# A nanobody against a bacterial glycosyl hydrolase

The target was a glycosyl hydrolase from Alphaproteobacteria, possibly just one domain of the full protein. The binding site combined residues in strands with the loops beside them.

Target sequence: MPLPEDETINALVSAASLPTRLYAALPSGIWESQDAGVVWSQRSSASALAVAVHPTNADHVVAVTGNGLFESRDGGANWTALARA

The binder was a 125-residue nanobody.

Starting sequence: QVQLVESGGGSVQAGGSLRLSCAASGSLSSIYVMGWFRQAPGKEREGVAALNTGTRSPYYADSVKGRFTVSLDNAKNTVYLQMNSLKPEDTALYYCAASELNLSNVDDPKNYQYWGQGTQVTVSA

Folding the sequences together gives this model.
């Protein structure tokens, strides 16, 4: 499905190690594409402000949400809260 | 926004059963995981059971496996915790929680954004 057309895209990143993998941070959540933005899947509904991808692992993602930092090691399928150090 | 209200707590003798309910309201389509936690006096809050709302895949703490069952009634927007063969060690304040993300660690309270006020369960010897 496409990204929601009436929402601000707060952040958009590509994975350096797999450039067809994209992650987008939107008010509606964290969204992921495996085909360079042709098709998108919603990976969470936590409102997201920023997202970053590990330089050598396209499945390793960190997102800034309204409830803090969350990390995924499986391309956004599952998340865990990061402790603030 | 999601609101969670627990009910069904009470006092029972060891070996008894209770069914806890968690009525959910608000933006329920945004919830990926529902969890049950408990906290006894002087102890940290611990995960008891959790349910993925899409796949219905359950999680149980080792201490409750085979005795507790978590379930979801979408029509009533209610998550249940059926507690059988209750022991004095199950005495605690029980909380319902919800997450806007699928979780690697469903038993970690830090991963949940919405919480109920809790319902007391007391199991006498």
């Amino acid at each position: 499905m496409p990204l929601p057309e009436d929402e601000t895209i707060n952040a958009l990143v590509s994975a350096a190690s797999l450039p067809t993998r994209l992650y987008a941070a939107l008010p509606s959540g964290i969204w992921e594409s495996q085909d360079a933005g042709v098709v998108w899947s919603q990976r969470s509904s936590a409102s997201a402000l920023a997202v970053a991808v590990h330089p050598t692992n396209a499945d390793h993602v960190v997102a800034v949400t309204g409830n803090g930092l969350f990390e995924s090691r499986d391309g956004g399928a599952n998340w865990t809260a990061l402790a603030r150090a | 926004q999601v609101q969670l209200v627990e009910s069904g707590g009470g006092s029972v003798q060891a070996g008894g059963s209770l069914r806890l309910s968690c009525a959910a309201s608000g933006s329920l389509s945004s919830i990926y995981v529902m969890g049950w936690f408990r906290q006894a006096p002087g102890k940290e809050r611990e995960g008891v059971a959790a349910l993925n709302t899409g796949t219905r895949s359950p999680y149980y703490a080792d201490s409750v496996k085979g005795r507790f069952t978590v379930s979801l009634d979408n029509a009533k927007n209610t998550v249940y915790l059926q507690m059988n063969s209750l022991k004095p060690e199950d005495t605690a304040l029980y909380y319902c929680a919800a997450s806007e993300l699928n979780l690697s660690n469903v038993d970690d309270p830090k991963n949940y954004q919405y919480w109920g006020q809790g319902t007391q369960v007391t199991v006498s010897a």

Residues are numbered sequentially along each chain, without a standard antibody scheme. All structures and binding outcomes here were computed, and none was measured.

At the start, the binder's CDR1 loop rested against target S44 and S45, while CDR3 stretched from there across target A46, N67 and F70 to W79, T80 and A81. Each mutant was built from, and compared with, the best design up to that point, called the parent. All substitutions were in the binder.

## The backbone contacts at target S45 and W79

The first mutant was S30Y+E100D. Binder S30 in CDR1 and E100 in CDR3 both hydrogen-bonded to target S45 through the backbone, and E100 also lay against target A46. The pair was predicted to leave the binder about as potent as the parent, and was not kept. Y30 preserved its bond, and D100 extended its backbone pairing to target A46, but binder N105 lost a hydrogen bond to target T80. Backbone bonds can survive a change of side chain, which may explain the tolerance.

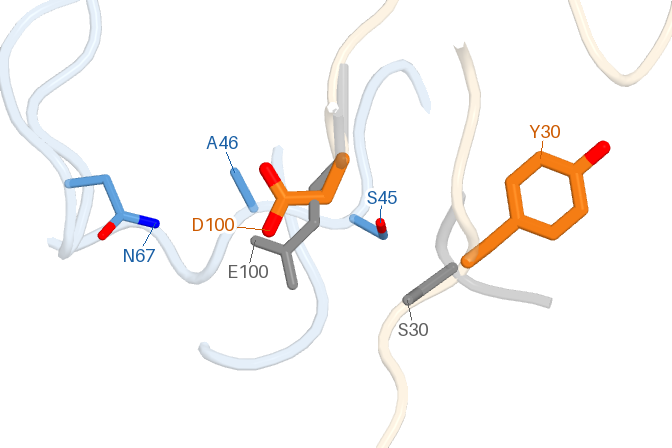
S30Y+E100D near target S45, A46 and N67, with old side chains in gray, new ones in orange and target residues in blue. Throughout, dashed lines are the polar contacts of just the one model drawn; a bond that most other predictions lack is treated as absent in the text.

S104T changed a CDR3 serine whose backbone paired with that of target W79. The modelled result was no real change, so the parent stayed. T104 kept the pairing and hydrogen-bonded to target T80, while binder N105 lost its bond to the same residue. One bond had apparently replaced another.

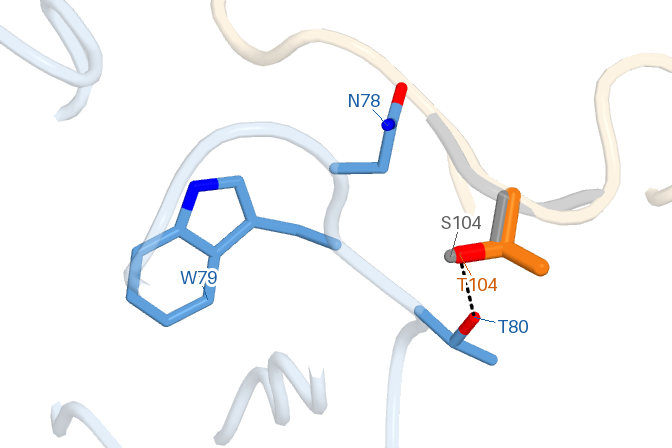
S104T beside target N78, W79 and T80.

E100S shortened and neutralized the glutamate lying along target S45 and A46. Swapping it in was expected to make a weaker binder, and it was dropped. S100 retained the backbone bonds and touched both residues, so the contacts did not explain the loss.

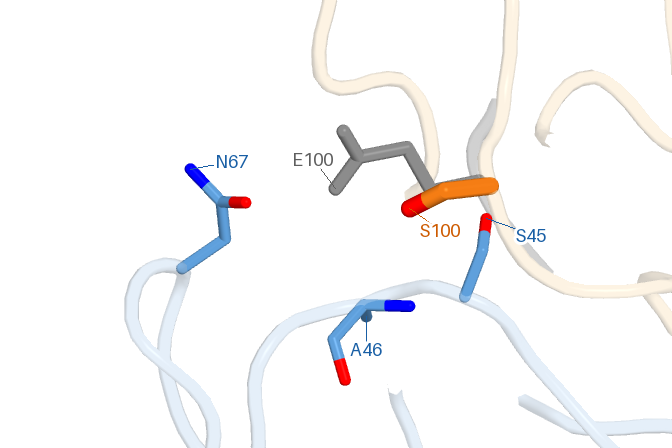
E100S beside target S45, A46 and N67.

S104G removed the side chain from the serine paired with target W79. For this mutant, predicted affinity declined sharply, and no reliable bound arrangement emerged. Glycine frees the backbone, and a looser loop would probably pay more to settle into its pairing.

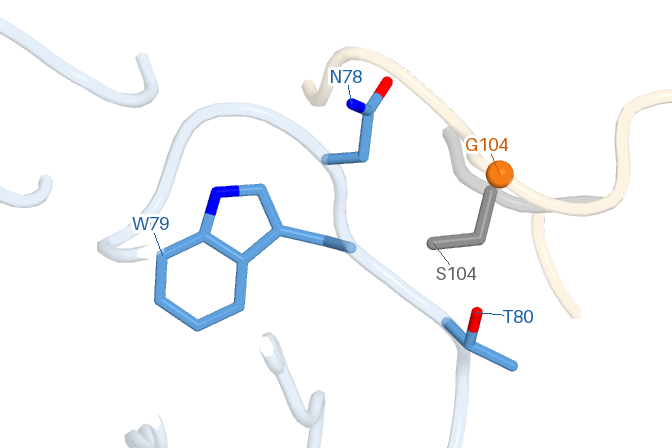
S104G beside target N78, W79 and T80.

## The hydrophobic patch and its borders

L101I reshaped the CDR3 leucine that nestled against target S44, A46, F70 and W79. Modelled binding was weaker than in the parent, which was retained. I101 no longer reached target S44, and although binder N102 gained a hydrogen bond to target A77, binder N105 and N111 lost theirs to target T80 and A81. Isoleucine branches closer to the backbone, which probably fitted this hydrophobic patch less well.

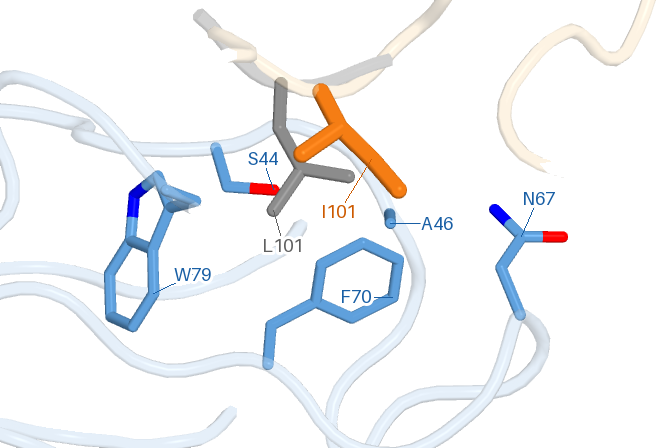
L101I among target S44, A46, N67, F70 and W79.

S104T+Q113A altered the serine paired with target W79 and a CDR3 glutamine resting on target N67. The pair was predicted to make the binder more potent, and this mutant became the parent. T104 again took over the bond to target T80, and A113 still touched target N67. Binder E100 gained a hydrogen bond to target N67, and binder N102 met target N78. Since S104T alone had been neutral, the smaller residue at 113 may have helped by clearing room around target N67, though it was never tried by itself.

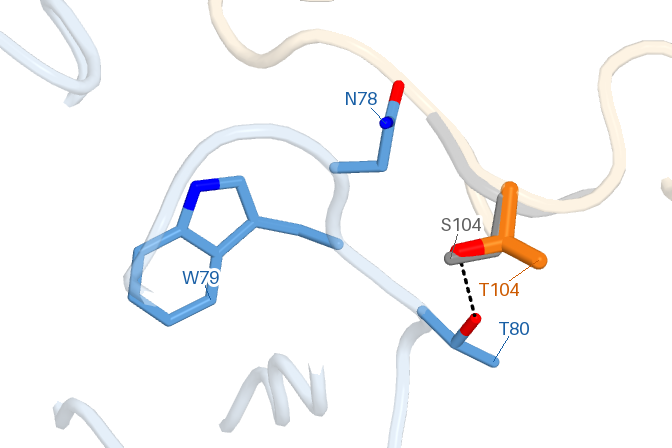
S104T beside target N78, W79 and T80.

E100D+T104L replaced residues that hydrogen-bonded to target N67 and T80, respectively, in addition to their backbone pairing. The computed result was a step back from the parent. D100 gained backbone bonds to target S44 and A46 but lost target N67, while L104 lost target T80. A shorter acid and a missing hydroxyl plausibly accounted for the lost bonds, but their shares of the decline could not be separated.

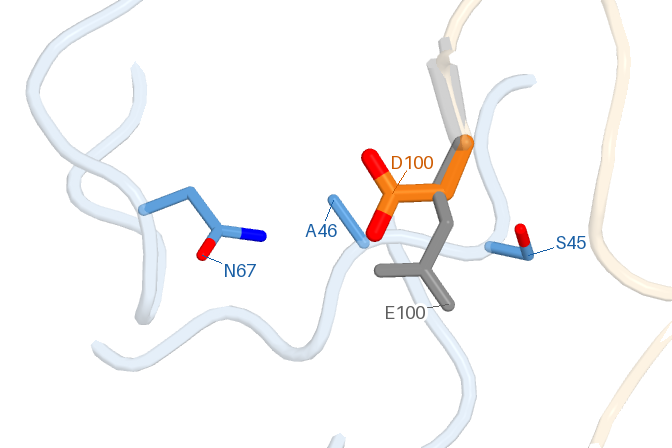
E100D beside target S45, A46 and N67.

Y32F+T104I removed hydroxyls from the CDR1 tyrosine lying on target S44 and S45 and from the threonine bonded to target T80. Swapping in both was expected to leave a much weaker binder, so neither was kept. F32 lost touch with target S45. I104 kept its backbone pairing and leaned on target N78, but gave up the bond to target T80. Both spots may have suited a polar group.

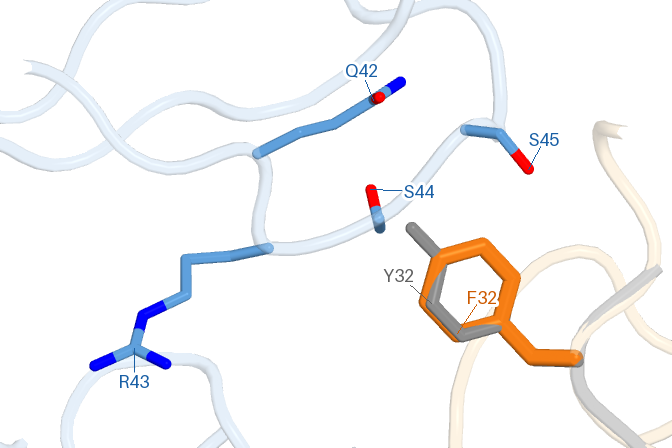
Y32F beside target Q42, R43, S44 and S45.

## The CDR3 stretch facing target A46 and F70

E100Y+L103R changed the glutamate spanning target S45, A46 and N67, along with a leucine that only grazed target N78 and W79. Predicted affinity fell steeply, and the mutant could not be placed on the target with confidence. Either the tyrosine or the new positive charge could have been responsible.

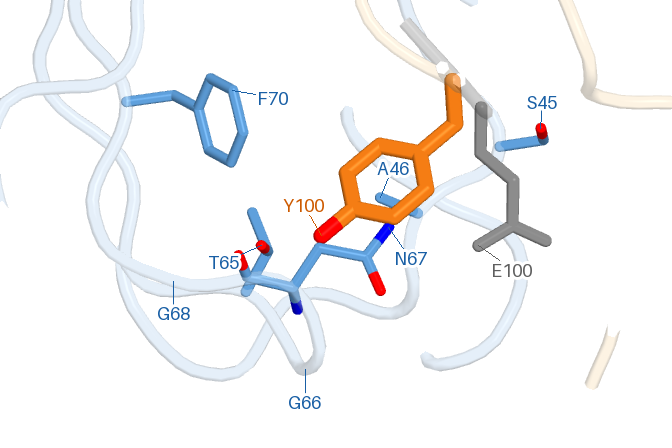
E100Y overlaid on the parent's pose, near target S45, A46, T65, N67 and F70.

L101D put an acid in place of the leucine against target S44, A46, F70 and W79. Modelled binding was far weaker than in the parent, with no dependable complex to inspect. Burying a carboxylate against aromatic rings means shedding water with little in return, which was the likely cost.

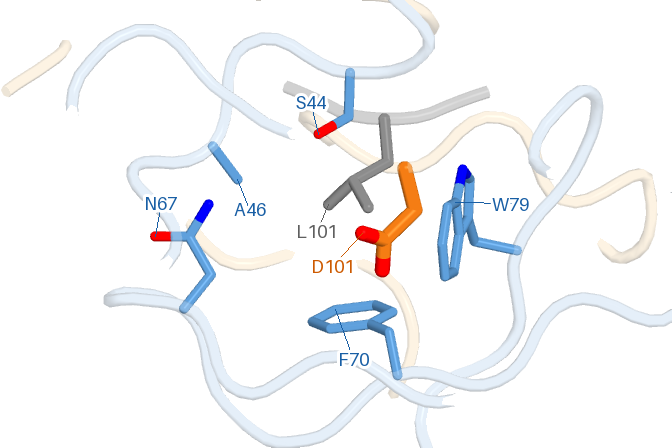
L101D overlaid on the parent's pose, among target S44, A46, N67, F70 and W79.

E100W brought the largest side chain to the position beside target S45, A46 and N67. It was predicted to render the binder much less potent, and its placement was uncertain. The double ring of tryptophan may have been too bulky to let the backbone pair with target S45.

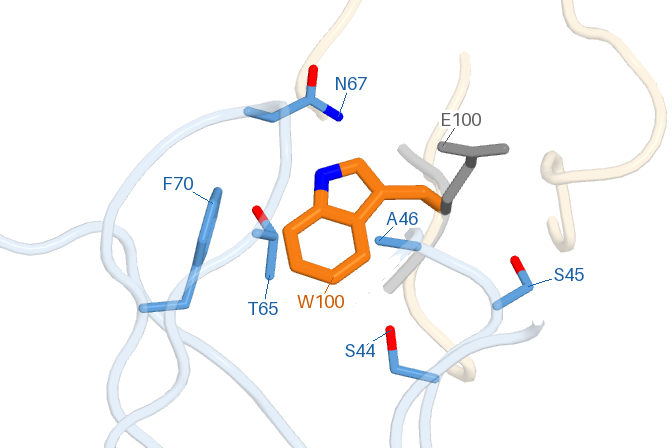
E100W near target S44, S45, A46, T65, N67 and F70.

L101Q+N111S replaced the leucine on the hydrophobic patch and a CDR3 asparagine that hydrogen-bonded to the backbone of target A81. The calculation showed a large regression and gave no trustworthy bound structure. A polar residue at 101 was a plausible cause, as with aspartate, but the shorter S111 could also have contributed.

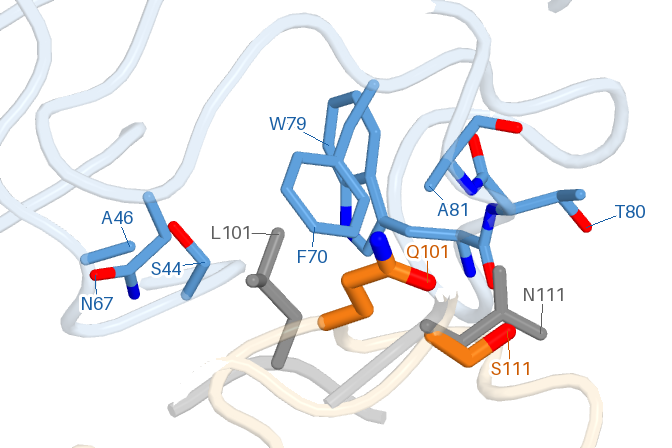
L101Q+N111S overlaid on the parent's pose, near target A46, F70, W79, T80 and A81.

L101I+L103W changed the same patch-facing leucine and the one that brushed target N78 and W79. The swap was expected to leave a far weaker binder, with no well-defined binding mode. L101I had already been unfavorable in an earlier parent, and tryptophan at 103 may have compounded the problem.

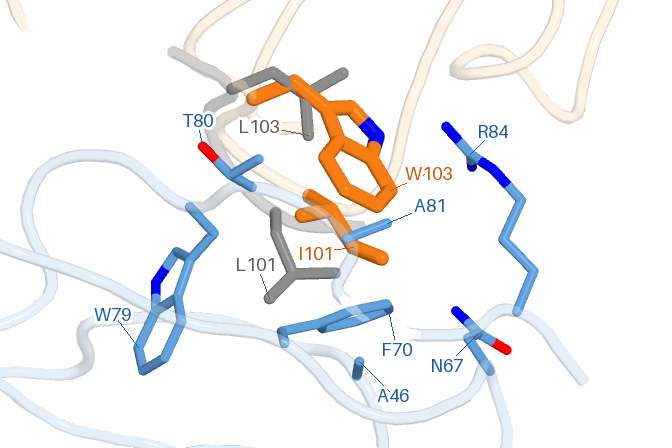
L101I+L103W near target A46, F70, W79, T80, A81 and R84.

E100F replaced the glutamate that lay along target S45 and A46 and hydrogen-bonded to target N67. For this mutant, predicted affinity improved, and it became the parent. F100 kept the backbone pairing with target S45 and lay against target S45 and A46, while binder Y114 took over the bond to target N67. A single nonpolar ring probably covered this surface well without tryptophan's bulk. The earlier tyrosine had come with L103R, so its hydroxyl could not be judged separately.

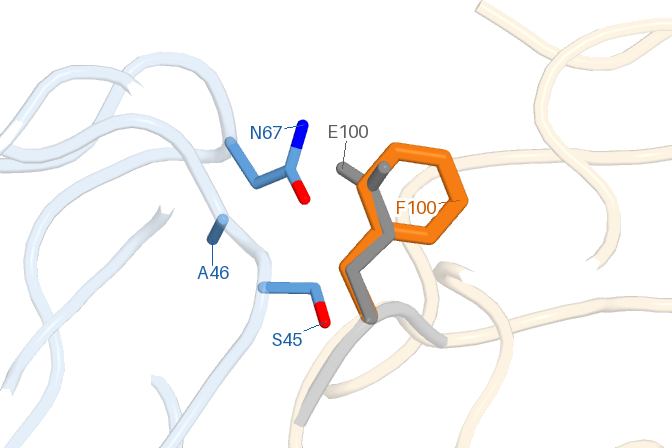
E100F beside target S45, A46 and N67.

## The surface from target S44 to W79

Y32F, now alone, changed the CDR1 tyrosine resting on target S44 and S45. Modelled binding was weaker than in the parent, so the tyrosine stayed. F32 again touched target S44 but not S45, suggesting that the hydroxyl helped the residue reach across both serines. The loss was milder than with Y32F+T104I, so isoleucine may have added to that decline, although the parents differed.

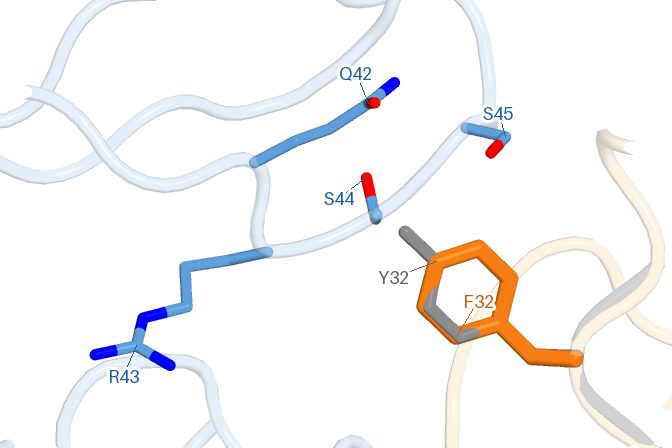
Y32F beside target Q42, R43, S44 and S45.

N102D put a charge on a CDR3 asparagine whose backbone paired with target W79. It was predicted to make the binder far less potent, and no convincing complex was obtained. Because the two side chains are nearly the same size, the negative charge or the loss of the amide's hydrogen-bond donor was the likely cause.

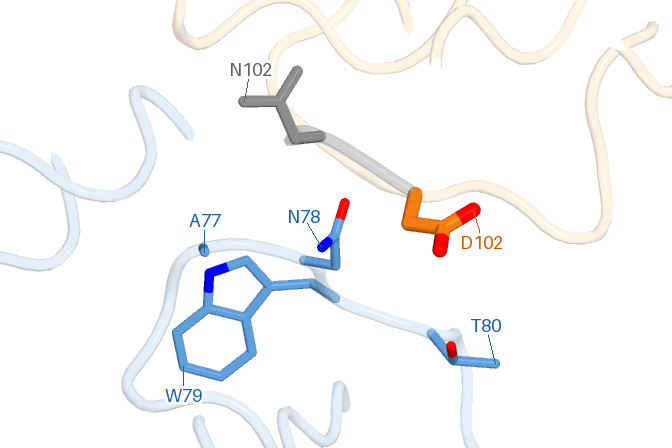
N102D beside target A77, N78, W79 and T80.

L101F placed an aromatic ring where leucine met target S44, A46, F70 and W79. The computed result was a large improvement on the parent, and the substitution was kept. F101 held all those contacts and also reached target I30 and T65, while binder F100 gained a backbone hydrogen bond to target S44. The ring probably filled space that leucine had left empty, and it suited its aromatic neighbors.

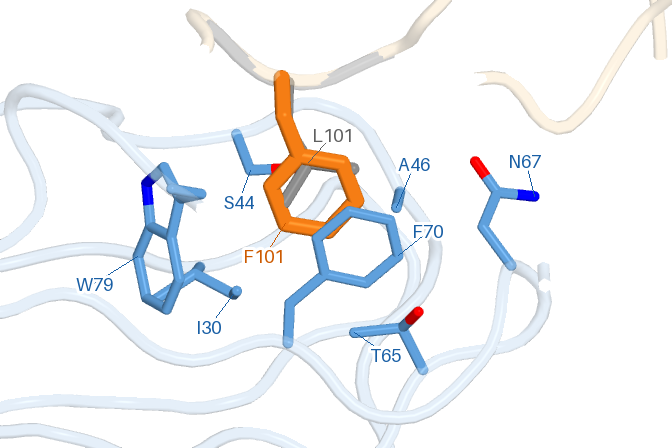
L101F among target I30, S44, A46, T65, N67, F70 and W79.

## What the target wants from a binder

The best design carried E100F+L101F+S104T+Q113A. It was predicted to bind far better than the starting nanobody, with a confidently modelled interface.

Final sequence: QVQLVESGGGSVQAGGSLRLSCAASGSLSSIYVMGWFRQAPGKEREGVAALNTGTRSPYYADSVKGRFTVSLDNAKNTVYLQMNSLKPEDTALYYCAASFFNLTNVDDPKNYAYWGQGTQVTVSA

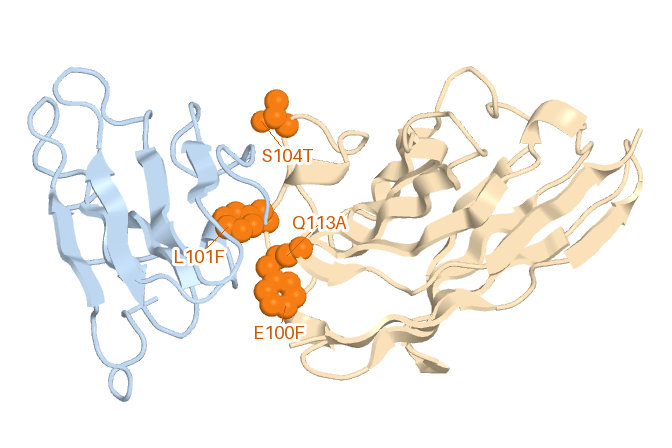
The final complex, with the target in pale blue, the binder in pale orange and side chains that differ from the start as orange spheres.

Above all, the predictions favored phenylalanine at binder position 101, filling the patch formed by target I30, S44, A46, T65, F70 and W79. Isoleucine did worse than leucine there, and mutants with a charged or polar residue did far worse. Position 100 also favored phenylalanine, lying along target S45 and A46, whereas serine and especially tryptophan were disfavored.

Backbone pairing framed this core, with binder 100 against target S45 and binder 102 and 104 against target W79. The predictions favored asparagine over aspartate at 102, and serine or threonine at 104. Glycine at 104 was strongly disfavored, and larger hydrophobic residues there appeared only in double mutants that lost ground, as did arginine and tryptophan at 103.

At the edges, the predictions favored tyrosine at binder 32 against target S44 and S45, and probably a small residue at 113 beside target N67. In the final model, binder Y114 hydrogen-bonded to target N67, and binder K110 and N111 to the backbone of target A81, though none of these was varied alone.